Redesigning a minibinder one round at a time

The target is the NADH:ubiquinone oxidoreductase intermediate-associated protein 30 domain-containing protein from Pseudomonadota.

Target sequence: MTNRRQALCGLLAGPLLALPLKAEPMRPIADFSWRYAADTVMGGVSAGRGWVEDGVLRLTGTVSTANNGGFIQVRTDLPDGLSDTILHLRVRGNGERYFVHLRSVQSTRPWMSYRAEFPTTADWTDITLPLTAFTPSRDGMPAQIAAEDVRSLGIVAYGRDHEADVSVSHISV

Starting binder sequence: QDEKEIKEIKKEYDKLMKKALKNEEAIIELFKFLREQMKKSPKVAKVAKFYFKKGQEEFFDDLA

Backbone model:
Amino acid sequence: MTNRRQALCGLLAGPLLALPLKAEPMRPIADFSWRYAADTVMGGVSAGRGWVEDGVLRLTGTVSTANNGGFIQVRTDLPDGLSDTILHLRVRGNGERYFVHLRSVQSTRPWMSYRAEFPTTADWTDITLPLTAFTPSRDGMPAQIAAEDVRSLGIVAYGRDHEADVSVSHISV
Amino acid sequence: QDEKEIKEIKKEYDKLMKKALKNEEAIIELFKFLREQMKKSPKVAKVAKFYFKKGQEEFFDDLA
């Protein structure tokens, strides 16, 4: 015996919801192509290496500010920008502080960067860097970088004499 | 002679600087050019070092 109330419940069937957005998973660092560079390209004397080993991006070396230098880095292109306004990384290091440098498609000088600092410990930690925490490298740049405008990302040991030893296993982009 | 080379360094620096304001590869080319000039006579090398330091001040943040 069919109940009239059951027939009315059929009118409440909503459309099939396809949720096109998922939480952005942390991606293994090996999904990206990393290139090492040092201040030697501009006459500095820092000495280091950057490589991926067993799914871990490693940046190690001696950073020296001599000869107006002061960096070693590893960098990847991000041709589609960032998918979110918060960058997440899983990192480990020697207790020094390191930087993420982002380069933008938006400017009269497209190679200018936006920078945010992060700490390290000997243990793996998850770091959260909202784009609002990034500061421009030069006066006259837009104060913030939009996620869709990001075109490259670097892990950088920067700005002072120190020994660099930082590792990254995962990144959200 | 040295004076002729110093004039050429300034001319080439100005040309490469104009490119370098738009292009990271041109920044690298600028420093390569000046490093080659530093291998020349002491007088030429001194001028090349002057321009090299100017380039470092201009582009450090672009390369880092």

Every structure and every change in binding described here is a computed prediction rather than a measurement.

Round 1 changes the binder's leucine 63 to glutamate. Leu63, in the third helix, rests against the target's Met42 and Phe71, and its backbone hydrogen-bonds to target Gln73. The variant ranks lower, so the starting design remains the incumbent, the best design so far. The edited binder cannot be placed reliably on the target. A likely reason is that a carboxylate is costly to bury against methionine and phenylalanine, which cannot replace the water it gives up.

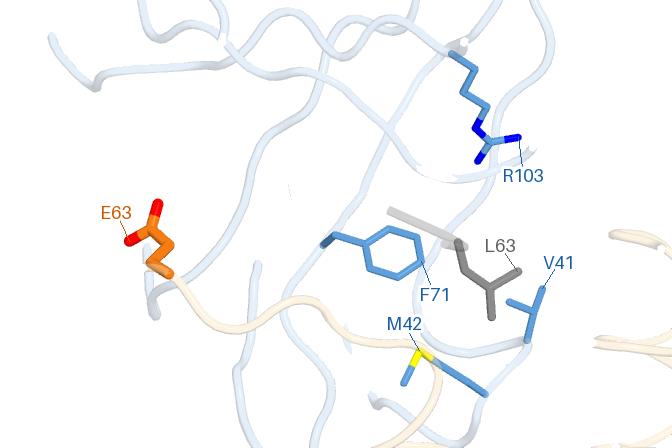
Leucine 63 to glutamate, laid onto the earlier design's pose near target Val41, Met42, Phe71 and Arg103, with the old side chain gray, the new one orange and target residues blue. Dashes in these pictures mark polar contacts in a single prediction; the discussion ignores those that don't recur across predictions.

Round 2 changes aspartate 61 to glutamate. Asp61, also in the third helix, lies against target Arg115, engaging it through a salt bridge and a backbone hydrogen bond, and also hydrogen-bonds to target Tyr158. This design ranks higher and becomes the incumbent. Glu61 keeps the same polar bonds but no longer presses against Arg115. The extra methylene may let the charges pair with less strain, although no new contact accounts for the gain.

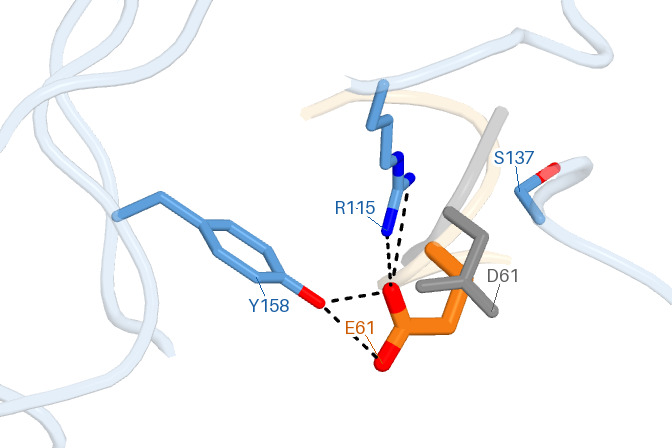
Aspartate 61 to glutamate, with target Arg115, Ser137 and Tyr158.

Round 3 pairs lysine 22 to glutamate with phenylalanine 60 to methionine. Lys22, in the first helix, only brushes target Pro110 and Trp111, whereas Phe60, in the third, nestles among target Met42, Gly69, Gly70, Phe71 and Tyr158. The pair ranks lower and is dropped. No dependable model of the complex emerges. A flexible methionine may cover this glycine-lined surface less well than a flat ring, but the effects of the two edits cannot be separated.

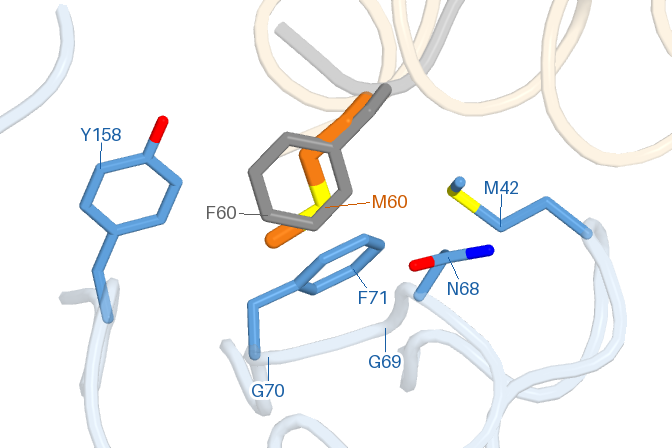
Phenylalanine 60 to methionine, with target Met42, Gly69, Gly70, Phe71 and Tyr158.

Round 4 changes isoleucine 27 to leucine in the second helix, where Ile27 grazes target Trp111. The result ranks lower, and isoleucine stays. Leu27 sits more fully against Trp111, and the binder's Arg35 picks up a hydrogen bond to the backbone of target Val41. These contacts do not explain the decline; a fuller interface need not mean better predicted binding.

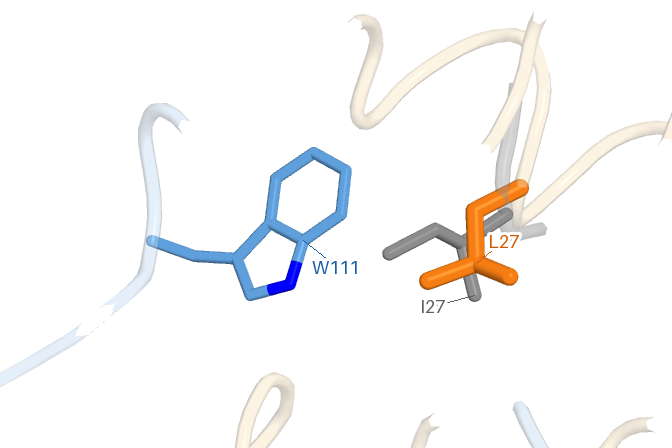
Isoleucine 27 to leucine, beside target Trp111.

Round 5 changes leucine 21 to glutamate. Leu21, in the first helix, makes only glancing contact with target Arg109. The variant ranks about level with the incumbent and is not adopted. Glu21 skims the target from Thr108 through Trp111 without forming a salt bridge, which may be why the added charge matters so little.

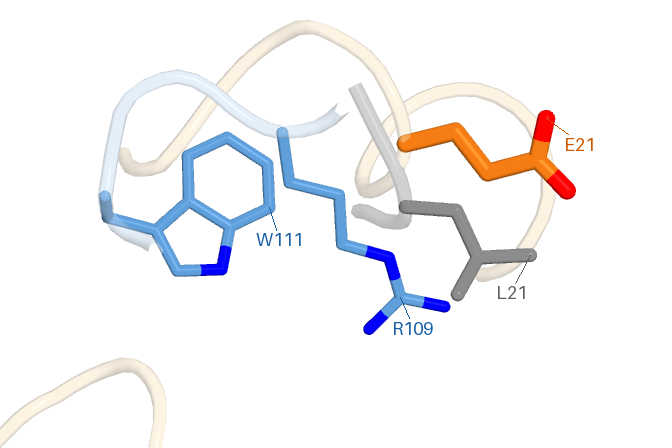
Leucine 21 to glutamate, with target Arg109 and Trp111.

Round 6 combines leucine 21 to glutamate, asparagine 23 to serine and alanine 64 to isoleucine. Leu21 lightly contacts target Arg109, as does the loop residue Asn23 with target Trp111. Ala64, the binder's C-terminal residue, lies against target Phe71 and Tyr158, with its backbone bonded to target His101. The combination ranks higher, and all three edits are carried forward.

Glu21 and Ser23 remain peripheral. Ile64 keeps alanine's partners, extends its packing to target His101, Arg115 and Val156, and adds a backbone hydrogen bond to target Arg75. Meanwhile, binder Phe59 loses its packing against target Arg109, and binder Glu61 its bond to target Tyr158. Since the edit at 21 is neutral alone, better filling of the space around 64 is a plausible explanation, though that edit is not isolated.

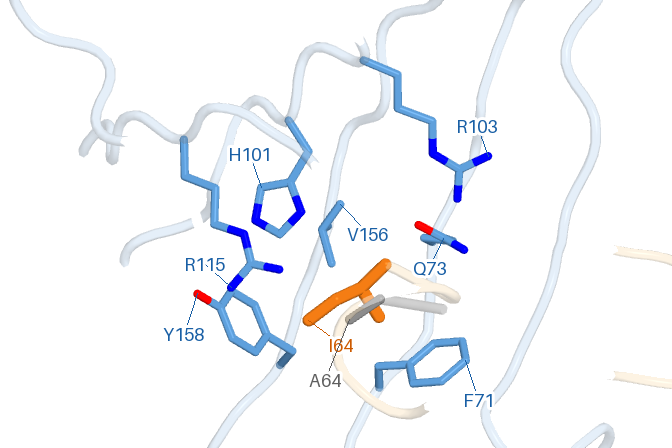
Alanine 64 to isoleucine, with target Phe71, His101, Arg115, Val156 and Tyr158.

Round 7 changes arginine 35 to phenylalanine, phenylalanine 60 to tyrosine and isoleucine 64 to alanine. Arg35, in the second helix, brushes target Thr40, Val41 and Gly43. Phe60 covers target Met42 and Gly69 through Phe71, and Ile64 fills the site just described. Together the edits rank lower and are discarded. Phe35 finds no lasting partner, while Tyr60 keeps the ring's contacts, reaches target Tyr158 and hydrogen-bonds to the backbone of target Gly70. Ala64 retains only target Phe71 and His101. That shrinkage fits the reading of round 6, but either other edit could contribute.

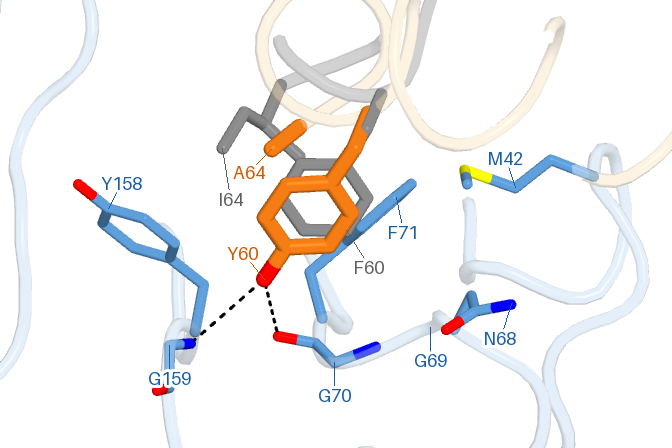
Isoleucine 64 to alanine and phenylalanine 60 to tyrosine, with target Met42, Gly69, Gly70, Phe71 and Tyr158.

Round 8 changes lysine 10 to glutamate, at a first-helix position with no persistent contact with the target. The ranking is essentially unchanged, and the incumbent stands. Glu10 also stays clear of the target, which probably explains the tolerance. Elsewhere, binder Glu21 replaces binder Asp62 in pairing with target Arg109, and binder Glu58 loses its backbone bond to target Arg138.

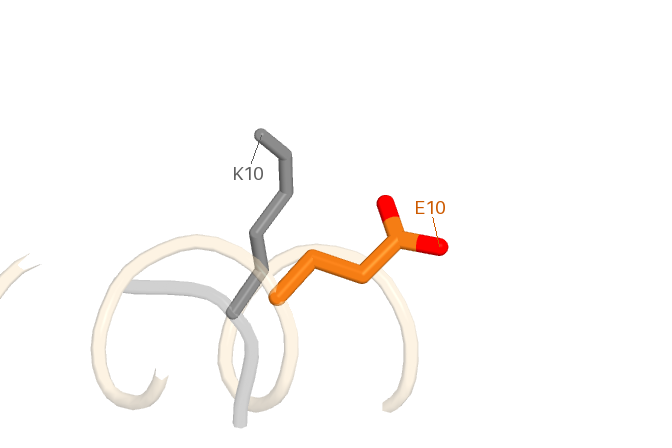
Lysine 10 to glutamate, with no target residue near enough to be drawn.

Round 9 changes leucine 63 to tyrosine. Leu63 still sits against target Met42 and Phe71, its backbone bonded to target Gln73. This variant ranks far lower and is set aside. Tyr63 keeps both nonpolar partners and reaches target Val41, but its backbone bond moves to target Arg103. Binder Phe59 and Asp62 gain packing, while binder Gln56 eases away from target Met42 and Asn68, and binder Ile64 from target Arg115. The larger ring seems to fit only by disturbing its neighbours. With round 1, this suggests a site that needs a nonpolar side chain of moderate size.

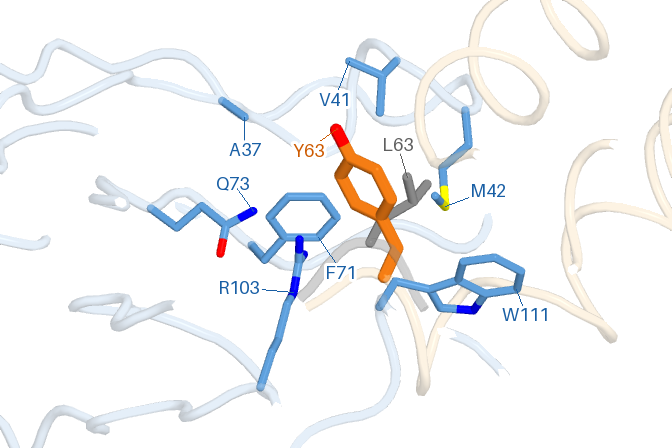
Leucine 63 to tyrosine, with target Val41, Met42, Phe71, Gln73 and Arg103.

Round 10 changes phenylalanine 60 to alanine, at the position that covers target Met42, Gly69, Gly70 and Phe71. The design ranks far lower, so Phe60 is kept. The variant has no reliably predicted binding position. Glycines leave their backbone exposed for a broad ring to lie on, and a methyl group presumably cannot span that surface.

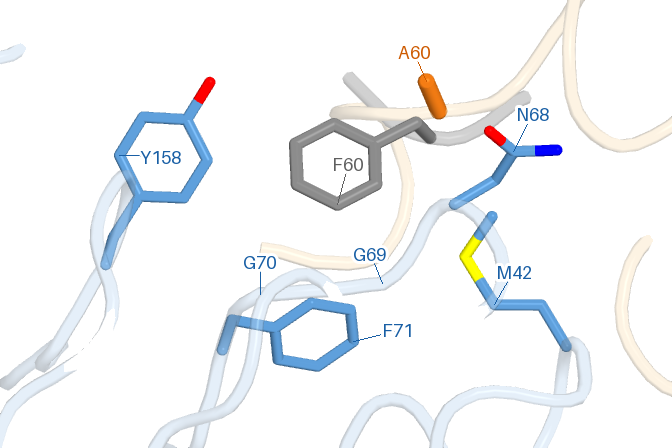
Phenylalanine 60 to alanine, with target Met42, Gly69, Gly70 and Phe71.

Round 11 joins lysine 22 to glutamate with glutamine 56 to leucine. Lys22 grazes target Pro110 and Trp111. Gln56, in the third helix, fits against target Met42 and Asn68, hydrogen-bonding to Asn68 and to the target backbone at Met42 and Asn67. The pair ranks far lower, and neither edit is kept. Glu22 now meets target Thr108, but Leu56 retains only nonpolar contact with Met42. Binder Glu21 and Arg35 gain polar bonds, whereas binder Phe52 loses its packing and binder Glu58 its backbone bond. The missing glutamine amide is a likely cause, though this round alone cannot show it.

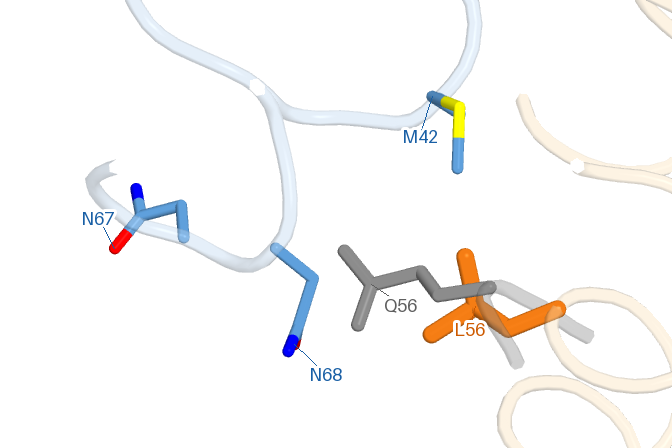
Glutamine 56 to leucine, with target Met42, Asn67 and Asn68.

Round 12 changes glutamine 56 to leucine alone, starting from the same contacts with target Met42, Asn67 and Asn68. Again the result ranks far lower, and the incumbent holds. This time the complex cannot be modelled with confidence. The edit is thus sufficient for a large loss in predicted binding, probably because leucine's side chain cannot satisfy the polar groups facing it.

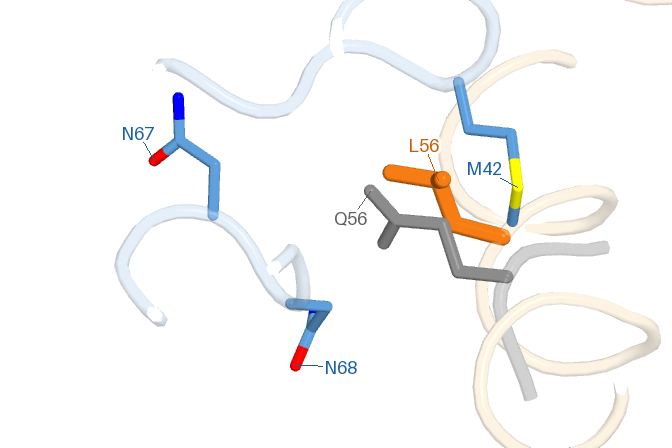
Glutamine 56 to leucine, beside target Met42, Asn67 and Asn68.

Round 13 changes glutamate 58 to glycine. Glu58, in the third helix, forms a salt bridge with target Arg109 and a backbone hydrogen bond to target Arg138. The glycine variant ranks higher and takes over as incumbent. Its backbone now bonds to Arg109, which also gains a backbone-to-backbone bond with binder Glu21 and packing from binder Phe59. Binder Lys22 settles against target Thr108, although binder Glu61 loses its backbone bond to target Arg115, and binder Ile64 its packing against target Val156. Glycine's small size and flexibility may let the binder close around Arg109, outweighing the lost salt bridge.

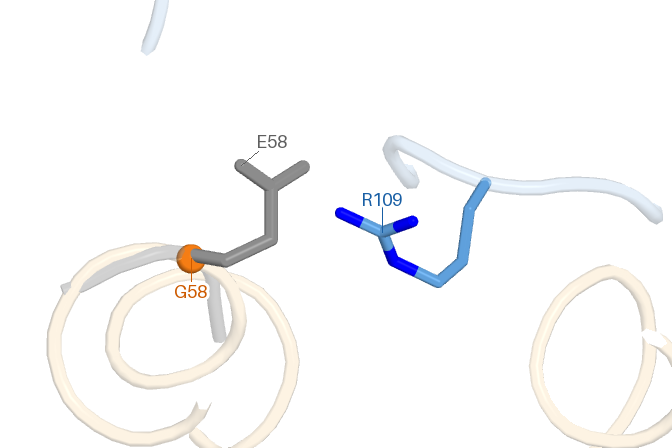
Glutamate 58 to glycine, beside target Arg109.

Round 14 changes arginine 35 to methionine, phenylalanine 52 to glutamine and phenylalanine 60 to lysine. Arg35 skims target Thr40 through Gly43, Phe52 in the third helix leans on target Met42 and Gly43, and Phe60 contacts target Met42, Gly69 and Phe71. The trio ranks lower and is dropped. Met35 and Gln52 make only faint contact. Lys60 keeps Met42 and bonds to the Gly69 backbone but loses Phe71. Binder Ile28 loosens from target Val41, and binder Gly58 and Phe59 from target Arg109, while binder Ile64 regains target Val156. Losing the ring at 60 may be costly, as in round 10, but the edits are not separated.

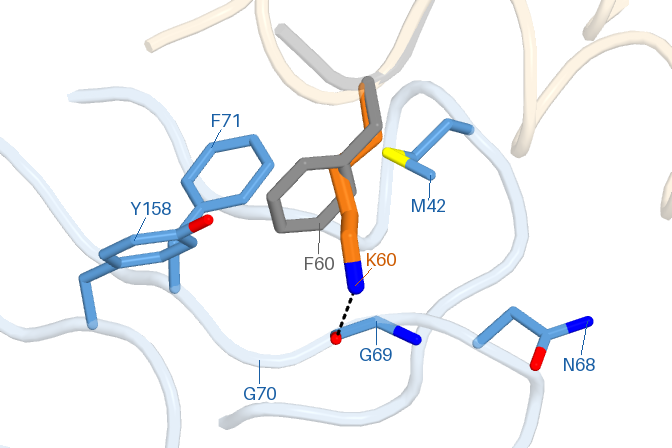
Phenylalanine 60 to lysine, with target Met42, Gly69, Gly70 and Phe71.

Round 15 changes isoleucine 28 to leucine and phenylalanine 52 to leucine. Ile28, in the second helix, rests on target Val41, and Phe52 on target Met42 and Gly43. This pair ranks higher, and both edits enter the incumbent. Leu28 keeps Val41, while Leu52 only just reaches Met42. Binder Glu61 recovers its backbone bond to target Arg115, and binder Lys22 draws back from target Thr108. The contacts do not clearly explain the gain, and neither edit can be credited alone.

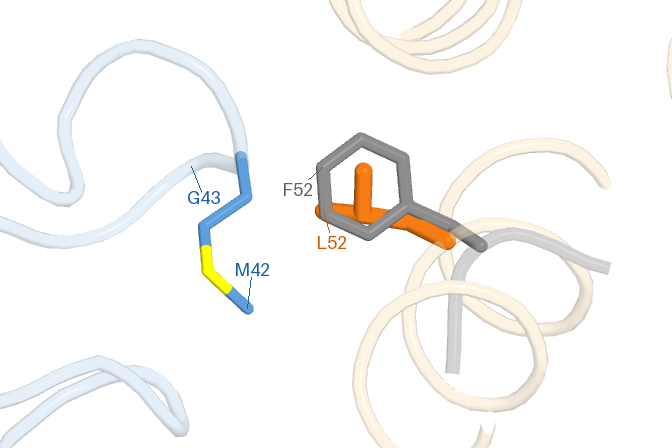
Phenylalanine 52 to leucine, with target Met42 and Gly43.

Round 16 changes arginine 35 to leucine. In the incumbent, Arg35 lies along target Val41 and hydrogen-bonds to its backbone. The variant ranks higher and is adopted. Leu35 gives up those contacts and sits against target Gly43. A compact nonpolar side chain may suit this spot better than a long charged one. Phenylalanine and methionine make no comparable contact here, but they appear only alongside other edits, so their own effects are unknown.

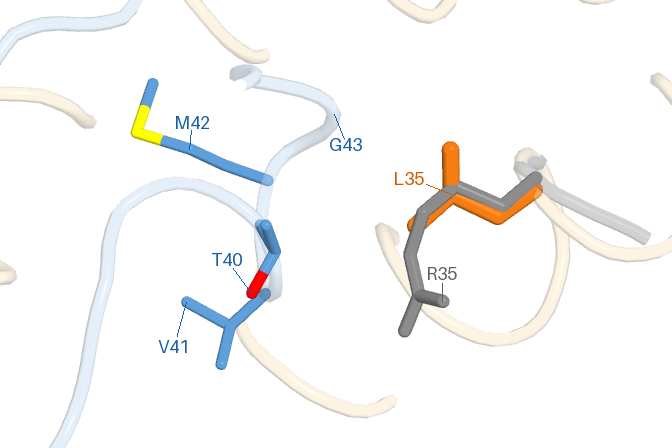
Arginine 35 to leucine, with target Thr40, Val41, Met42 and Gly43.

The design from round 16 is the best overall. It ranks far higher than the start, and its interface is predicted with confidence. It carries the new residues Glu21, Ser23, Leu28, Leu35, Leu52, Gly58, Glu61 and Ile64.

Final binder sequence: QDEKEIKEIKKEYDKLMKKAEKSEEAILELFKFLLEQMKKSPKVAKVAKFYLKKGQEGFFEDLI

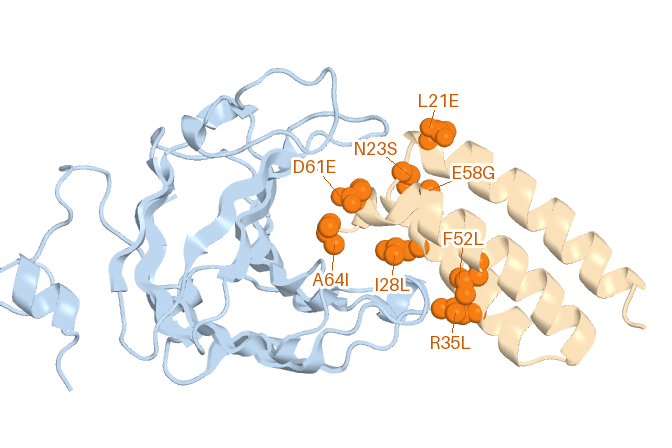
The whole final complex, with the target pale blue, the binder pale orange and the side chains that differ from the start as orange spheres.

For this target, the predictions favor an interface carried by the binder's third helix and C-terminus. At its centre are glutamine at 56, hydrogen-bonding to target Met42, Asn67 and Asn68; phenylalanine at 60, covering target Gly69 through Phe71; and leucine at 63, against target Met42 and Phe71. Isoleucine at 64 also appears useful, though the evidence comes from combined edits.

Around that centre, the predictions favor glutamate over aspartate at 61, facing target Arg115, and glycine over glutamate at 58. Binder Glu21, Glu24 and Asp62 supply further acids for the target's Arg103, Arg109 and Arg138, while nonpolar binder residues at 28, 31 and 35 cover target Val41 through Gly43. Of these, positions 24, 31 and 62 are untested by edits. The predictions argue against replacing the amide at 56 with a hydrocarbon, removing the ring at 60, or putting an acid or a bulky ring at 63.